Designing a nanobody against a DNA-binding helix-turn-helix protein

The target is a DNA-binding helix-turn-helix protein from Sphingobacteriaceae, possibly one domain of it, with this sequence: MSSVDLNYKVKINHKYSYPHKFNIPNLKYEIYFITWQVIMSQFRYVKHIRNDDIIKALGQRVRDLRSERKLTMEKLAELSGIDYRQLSYIELGQTDPGLSTLHAIAKGLDITLSFLMDSESLR

The starting binder is a nanobody, numbered sequentially along its chain rather than by an antibody scheme: QVQLVESGGGLVQAGGTLKLSCAASGSISSFSRMAWYRQAPGKQRELVASIYSTGYTDYADSVKGRFTISKDNAENTLYLRMNSLKPEDTAVYYCKATELSFDTRDDYWGQGTQVTVSS

Structure prediction before any mutation:
């Protein structure tokens, strides 16, 4: 790890942390930390697309399919290999699940991913 | 196309033990679920036990506590260990594997192996 000195601190974003192994009184490590923060802040420009209506529709679809099969949320989470809390947030439309999570839920429901997505409210 | 071949059936006295095997012609690690079904003469085929890709297992009430489903991914084989066998367990036992893709469900069935439990 090379050290670079910088005479000032720059806050680039609202979220940062200081690694415990950096020597804060030594400007060498402060410059390295600031450089790291600048690099990491450039990645925050990536746009995150979110549509709350489709997220809620997906959650309701999962709940409906689970209820038809008379499964509890605990049981479906076990069958899917996902966390119970994560499933609860998905069904309530509070989180936008990744593709791998959707695929796991479909397997837990014993259906294809295409069947999971095949709902009037998801079109 | 995956081929499933059951073995290990036979005639056993009530209270006895059998171990069924289902050998797959390819990898079983990709199946979302594997299962054993059985069909007695004149009856509908019924689910006996399932094992999911997560390792979770489930059993019909009639066999719970007596039967154990398991699999060996390295040997591409599904098992059913049957303890405390009863005459009502007499049936042809079938291995099933389910492969789920994005838009296609493929169910593969074996040809079955006969289990006969005499009193």
């Amino acid at each position: 790890m090379s050290s670079v000195d910088l005479n000032y601190k720059v806050k680039i974003n609202h979220k940062y942390s200081y690694p415990h192994k950096f020597n804060i009184p030594n400007l060498k490590y402060e410059i390295y930390f600031i450089t790291w923060q600048v690099i990491m802040s450039q990645f925050r420009y990536v746009k995150h697309i979110r549509n709350d209506d489709i997220i809620k529709a997906l959650g309701q679809r999962v709940r409906d399919l689970r209820s038809e099969r008379k499964l509890t949320m605990e049981k479906l989470a076990e069958l899917s290999g996902i966390d119970y809390r994560q499933l609860s947030y998905i069904e309530l439309g509070q989180t936008d699940p990744g593709l791998s999570t959707l695929h796991a839920i479909a397997k837990g429901l014993d259906i294809t991913l295409s069947f999971l997505m095949d709902s009037e409210s998801l079109r | 196309q995956v081929q499933l071949v059951e073995s290990g059936g036979g005639l056993v006295q009530a209270g006895g033990t059998l171990k069924l095997s289902c050998a797959a012609s390819g990898s079983i690690s990709s199946f979302s679920r594997m299962a054993w079904y059985r069909q007695a003469p004149g009856k509908q085929r019924e689910l006996v036990a399932s094992i999911y890709s997560t390792g979770y297992t489930d059993y019909a009430d009639s066999v719970k506590g007596r039967f154990t489903i398991s699999k060996d991914n390295a040997e591409n084989t599904l098992y059913l260990r049957m303890n405390s066998l009863k005459p009502e367990d007499t049936a042809v036992y079938y291995c099933k594997a389910t492969e789920l893709s994005f838009d296609t469900r493929d169910d593969y069935w074996g040809q079955g192996t006969q289990v006969t439990v005499s009193s």

None of these binders has been made or assayed, and all structures and effects on binding are predictions.

Q: In the starting design, Leu100 of CDR3 rests against the target's Lys107, Asp110, Ile111 and Thr112. What does the change L100Y do?

A: It is predicted to impair binding, and the starting design stays. The calculation cannot place the variant on the target with confidence, so there are no new contacts to interpret. A long, rigid tyrosine may simply not fit where the more compact leucine does.

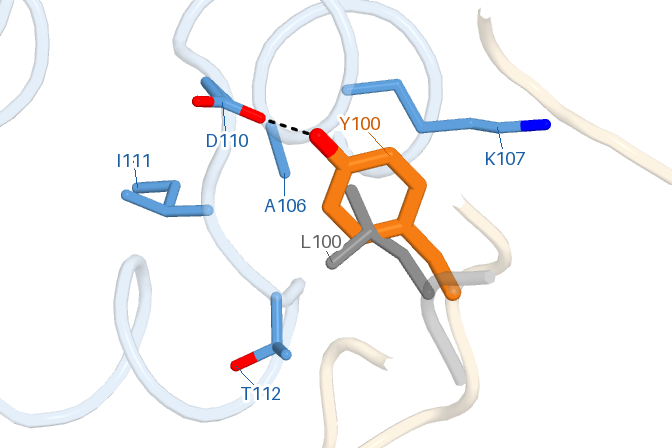
L100Y beside the target's Lys107, Asp110, Ile111 and Thr112, with the old side chain in gray, the new one in orange and target residues in blue. Dashes in these pictures mark polar contacts in a single prediction; the text counts only contacts that most of the models share.

Q: The binder's Tyr52, in CDR2, lies against Leu79 in a target helix. How does Y52I fare?

A: The calculation disfavors it, and it is not kept. No reliable binding arrangement emerges. Isoleucine is hydrophobic, as a partner for leucine might be expected to be, but it branches close to the backbone and probably cannot reproduce the flat face of a ring.

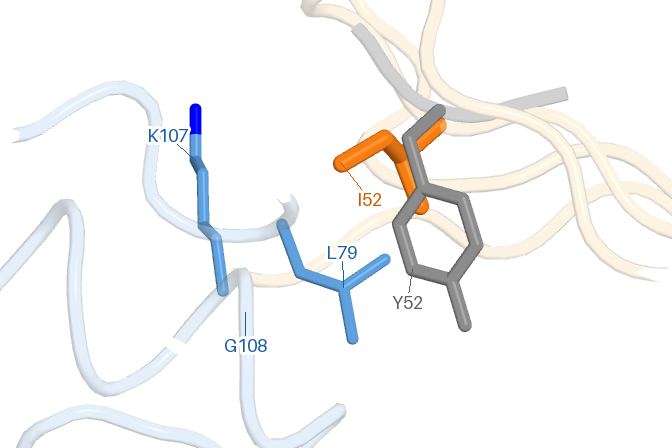
Y52I with the target's Leu79, Lys107 and Gly108.

Q: Phe102 in CDR3 makes backbone-to-backbone hydrogen bonds with the target's Leu113 and Ser114 and also nestles against them. What is expected of F102L?

A: This change is predicted to be deleterious and is dropped. The position of the binder becomes uncertain. Leucine has the same backbone groups to offer, so the likely cause is the loss of the broad aromatic side chain.

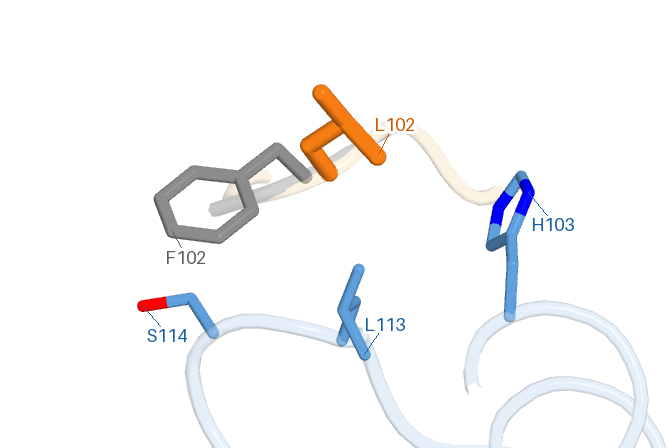
F102L with the target's His103, Leu113 and Ser114.

Q: The next step returns to the binder's Leu100 and its contacts with the target's Lys107, Asp110, Ile111 and Thr112. What follows from L100Q?

A: Binding is predicted to be impaired, so leucine remains. Again the modelled complex is too uncertain to read. Glutamine is near leucine in size but ends in a polar amide, which is costly to bury without partners. Together with the tyrosine result, this suggests that the site needs both moderate size and nonpolar character.

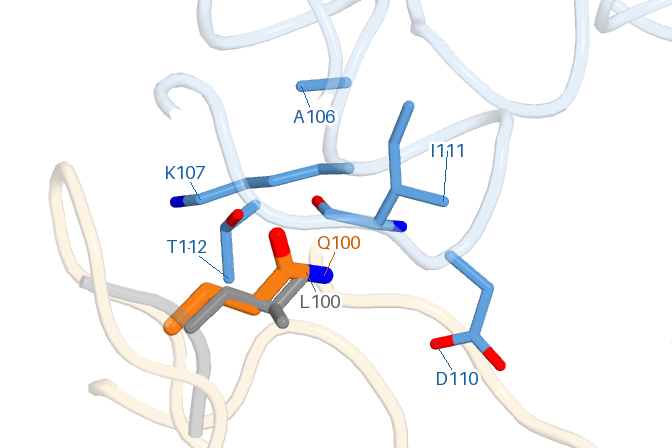
L100Q among the target's Ala106, Lys107, Asp110, Ile111 and Thr112.

Q: Arg33 in CDR1 forms a salt bridge with Asp110 in a target loop. What is the effect of R33F?

A: R33F is disfavored by the calculation and set aside, with no dependable placement of the binder. Phenylalanine offers a carboxylate neither positive charge nor a hydrogen bond donor, so losing the salt bridge is a plausible explanation.

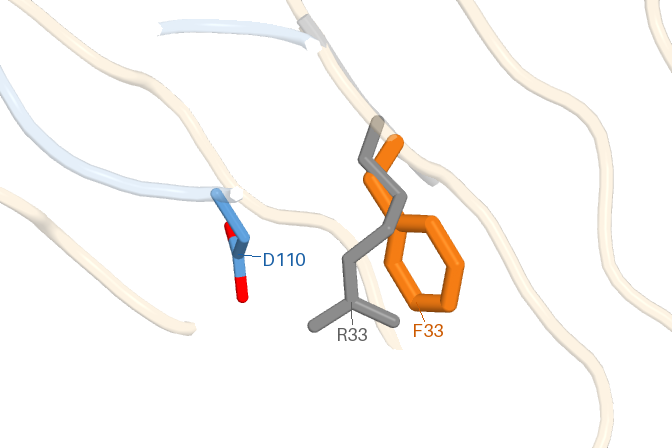
R33F next to the target's Asp110.

Q: The binder's Tyr52 still lies against the target's Leu79. What happens with Y52H?

A: The change is predicted to be neutral, and the starting design remains the best design so far. His52 touches the target's Leu79 and Lys107 and hydrogen bonds to their backbone. Histidine keeps a flat ring, which may be why it is tolerated where isoleucine is not. The added hydrogen bonds bring no net advantage, perhaps because they only replace bonds to water.

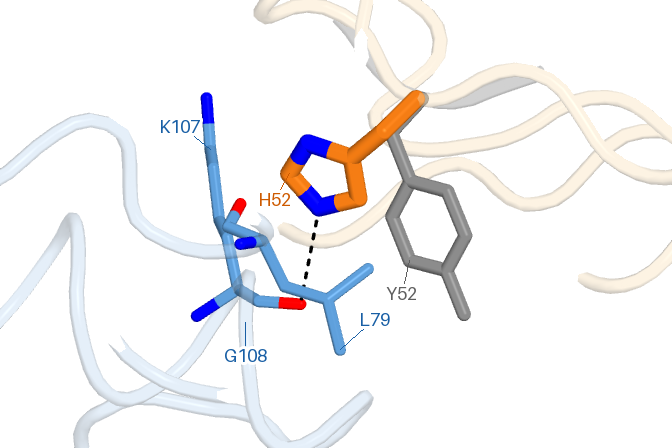
Y52H with the target's Leu79, Lys107 and Gly108.

Q: Ser53 in CDR2 has no consistent contact with the target. What does S53F do?

A: It is predicted to improve binding greatly, and it is carried forward. Phe53 settles against the target's Ser80, Ala104 and Lys107. The neighboring binder residue, Thr54, now touches the target's Ser80 and hydrogen bonds to the backbone of Glu78 and Leu79. The ring probably fills unused space between small helix side chains and the hydrocarbon stem of the lysine, seating CDR2 more closely.

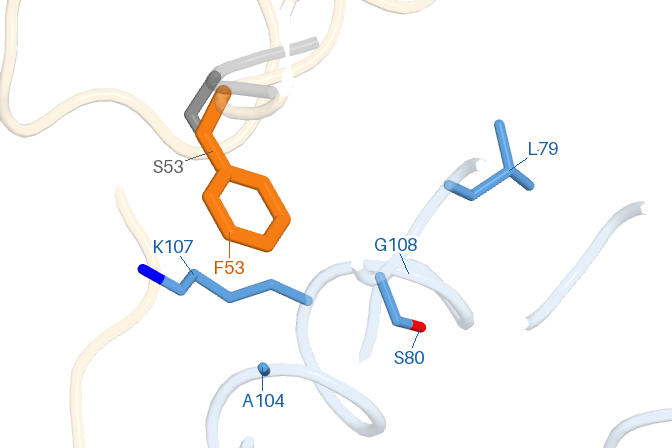
S53F with the target's Leu79, Ser80, Ala104, Lys107 and Gly108.

Q: In the S53F design, the binder's Thr54 hydrogen bonds to the backbone of the target's Glu78 and Leu79 and leans on Leu79, Ser80 and Gly81. How does T54S compare?

A: The calculation favors it, and S53F/T54S becomes the best design so far. Ser54 keeps the hydrogen bonds while giving up the other close contacts. Elsewhere, the target's Lys75 gains a hydrogen bond from the binder's Tyr56 and loses its salt bridge with the binder's Asp58. Backbone carbonyls at the end of a helix often need donors, and serine may supply one more comfortably without threonine's methyl group.

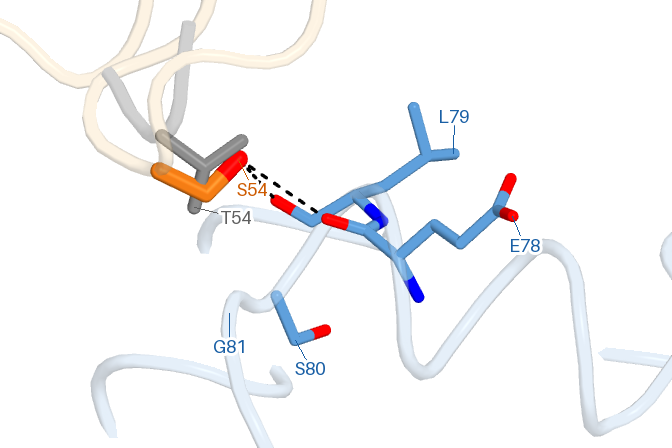
T54S with the target's Glu78, Leu79, Ser80 and Gly81.

Q: The binder's Phe102 continues to lie against the target's Leu113 and Ser114 and to pair with their backbone. What is the result of F102S?

A: A deleterious effect is predicted, and the change is not adopted. Ser102 retains the backbone hydrogen bonds but loses the side chain's snug contact with both residues. Backbone pairing alone therefore seems insufficient, and as with leucine, the missing ring is the likely cause.

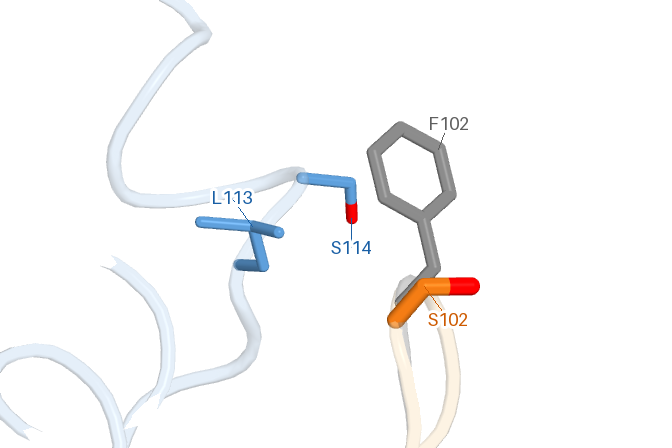
F102S beside the target's Leu113 and Ser114.

Q: The binder's Ser54 hydrogen bonds to the backbone of the target's Glu78 and Leu79. What does S54L do?

A: The calculation strongly disfavors it, so serine stays. Leu54 loses those bonds and only grazes the target's Ser80 and Gly81. A backbone hydrogen bond from the binder's Leu100 to the target's His103 also disappears. Leucine is bulky and lacks the hydroxyl that serine and threonine share, which suggests that this spot calls for a small donor.

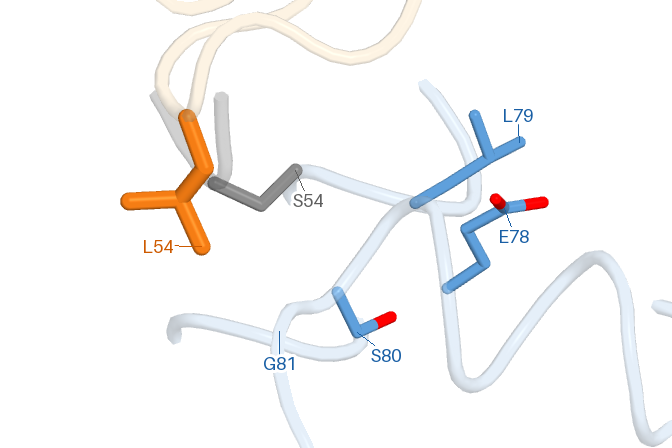
S54L with the target's Glu78, Leu79, Ser80 and Gly81.

Q: The binder's Phe53 sits against the target's Ser80, Ala104 and Lys107. With Ser54 now beside it, what is expected of the reversal F53S?

A: Binding is predicted to be severely impaired, and phenylalanine is retained. Ser53 makes only a glancing contact with the target's Lys107. The ring appears to matter whether the binder has threonine or serine at position 54, probably because serine is too short to fill this space.

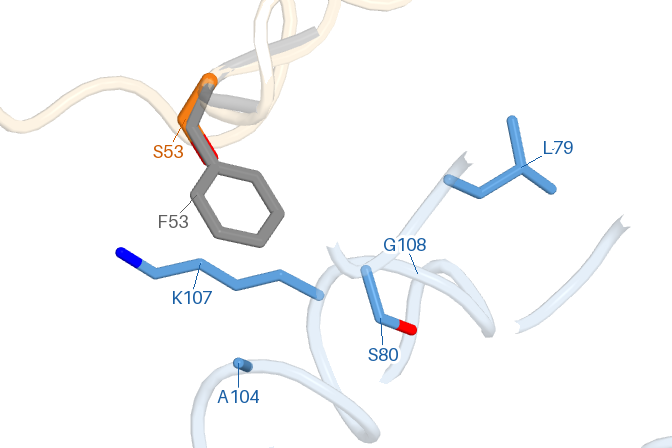
F53S with the target's Leu79, Ser80, Ala104, Lys107 and Gly108.

Q: Ser32 in CDR1 touches the target's Lys107. How does S32T fare?

A: It is predicted to be deleterious, leaving S53F/T54S as the best design so far. Thr32 touches the same lysine, so the contacts do not explain the result.

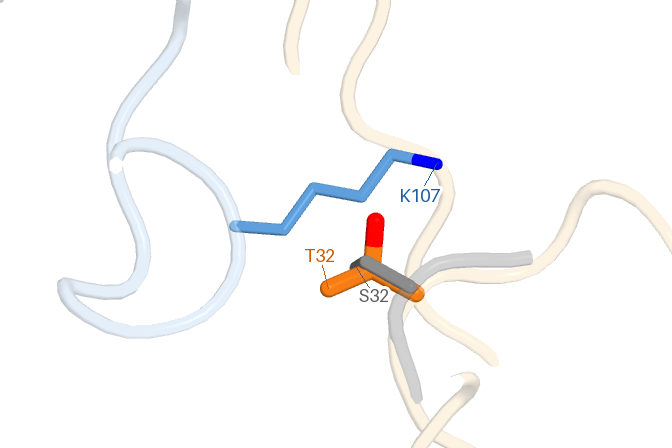
S32T next to the target's Lys107.

Q: The binder's Phe102 has both side-chain contact and backbone hydrogen bonds with the target's Leu113 and Ser114. What follows from F102Y?

A: The predicted effect is neutral, and phenylalanine stays. Tyr102 reproduces the same contacts, and its hydroxyl finds no target partner. Since leucine and serine both fall short here, the aromatic ring appears to be the feature that counts.

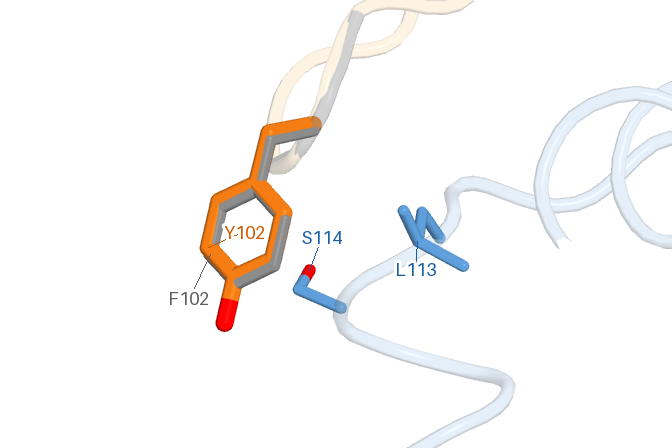
F102Y beside the target's Leu113 and Ser114.

Q: One of the target residues that the binder's Phe53 touches, along with Ser80 and Ala104, is the positively charged Lys107. What does F53E do?

A: This change is strongly disfavored by the calculation and is discarded. Glu53 forms a salt bridge with Lys107, but the ring's close fit against the target is gone. A charge pair near solvent often yields little, since both partners must shed water, and here it apparently cannot replace a large nonpolar contact.

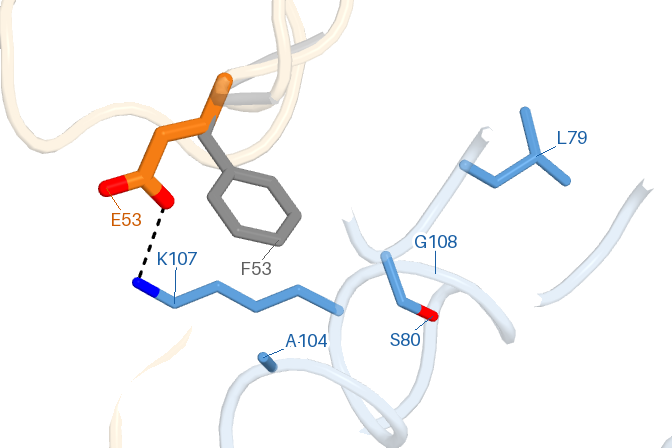
F53E with the target's Leu79, Ser80, Ala104, Lys107 and Gly108.

Q: Tyr56 in CDR2 hydrogen bonds to the target's Lys75 and lies against Lys75, Glu78 and Leu79. What is the effect of Y56A?

A: It is predicted to be beneficial and is kept. Ala56 still touches the target's Glu78 and Leu79. The target's Lys75 now hydrogen bonds to the backbone of the binder's Thr57 and contacts the binder's Asp58, while the binder's Tyr52 reaches the target's Gly108. The backbone hydrogen bond from the binder's Leu100 to the target's His103 is lost. Removing the large ring may let CDR2 settle closer to the helix, outweighing the contacts given up.

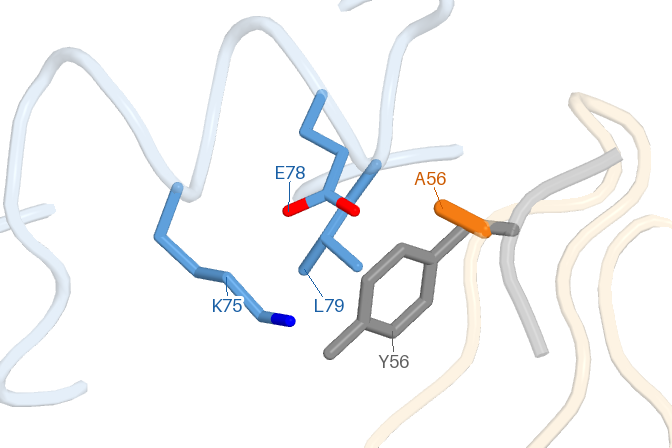
Y56A with the target's Lys75, Glu78 and Leu79.

The best design overall is S53F/T54S/Y56A, which has a confidently modelled interface and is predicted to bind far better than the starting design. Its sequence is: QVQLVESGGGLVQAGGTLKLSCAASGSISSFSRMAWYRQAPGKQRELVASIYFSGATDYADSVKGRFTISKDNAENTLYLRMNSLKPEDTAVYYCKATELSFDTRDDYWGQGTQVTVSS

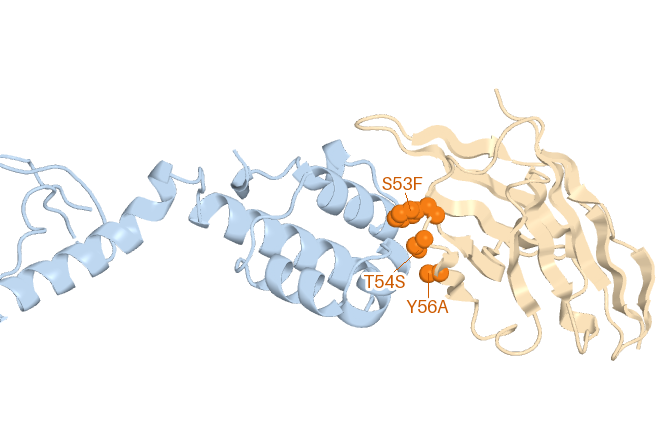
The whole final complex, with the target in pale blue, the binder in pale orange and the side chains that differ from the start as orange spheres.

Against this target, the predictions favor a CDR2 that combines rings with small residues. Binder position 53 does best with phenylalanine against the target's Ser80, Ala104 and Lys107, and position 52 takes a flat ring, tyrosine or histidine, against Leu79. Position 54 prefers a small hydroxyl side chain, serine over threonine, for the backbone of the target's Glu78 and Leu79. At position 56, alanine is preferred to tyrosine.

In the other binder loops, the predictions favor leucine at 100 against the target's Lys107 and its Asp110 to Thr112 loop, phenylalanine or tyrosine at 102 along the target's Leu113 and Ser114, and serine at 32. The binder's Arg33 and Arg105 both form salt bridges with the target's Asp110, though only Arg33 is probed by a change.

The calculations argue against giving up the binder's rings at 52, 53 or 102, even for a salt bridge at 53. They also disfavor a bulky nonpolar residue at 54, a larger or polar one at 100, threonine at 32, and an uncharged ring in place of Arg33.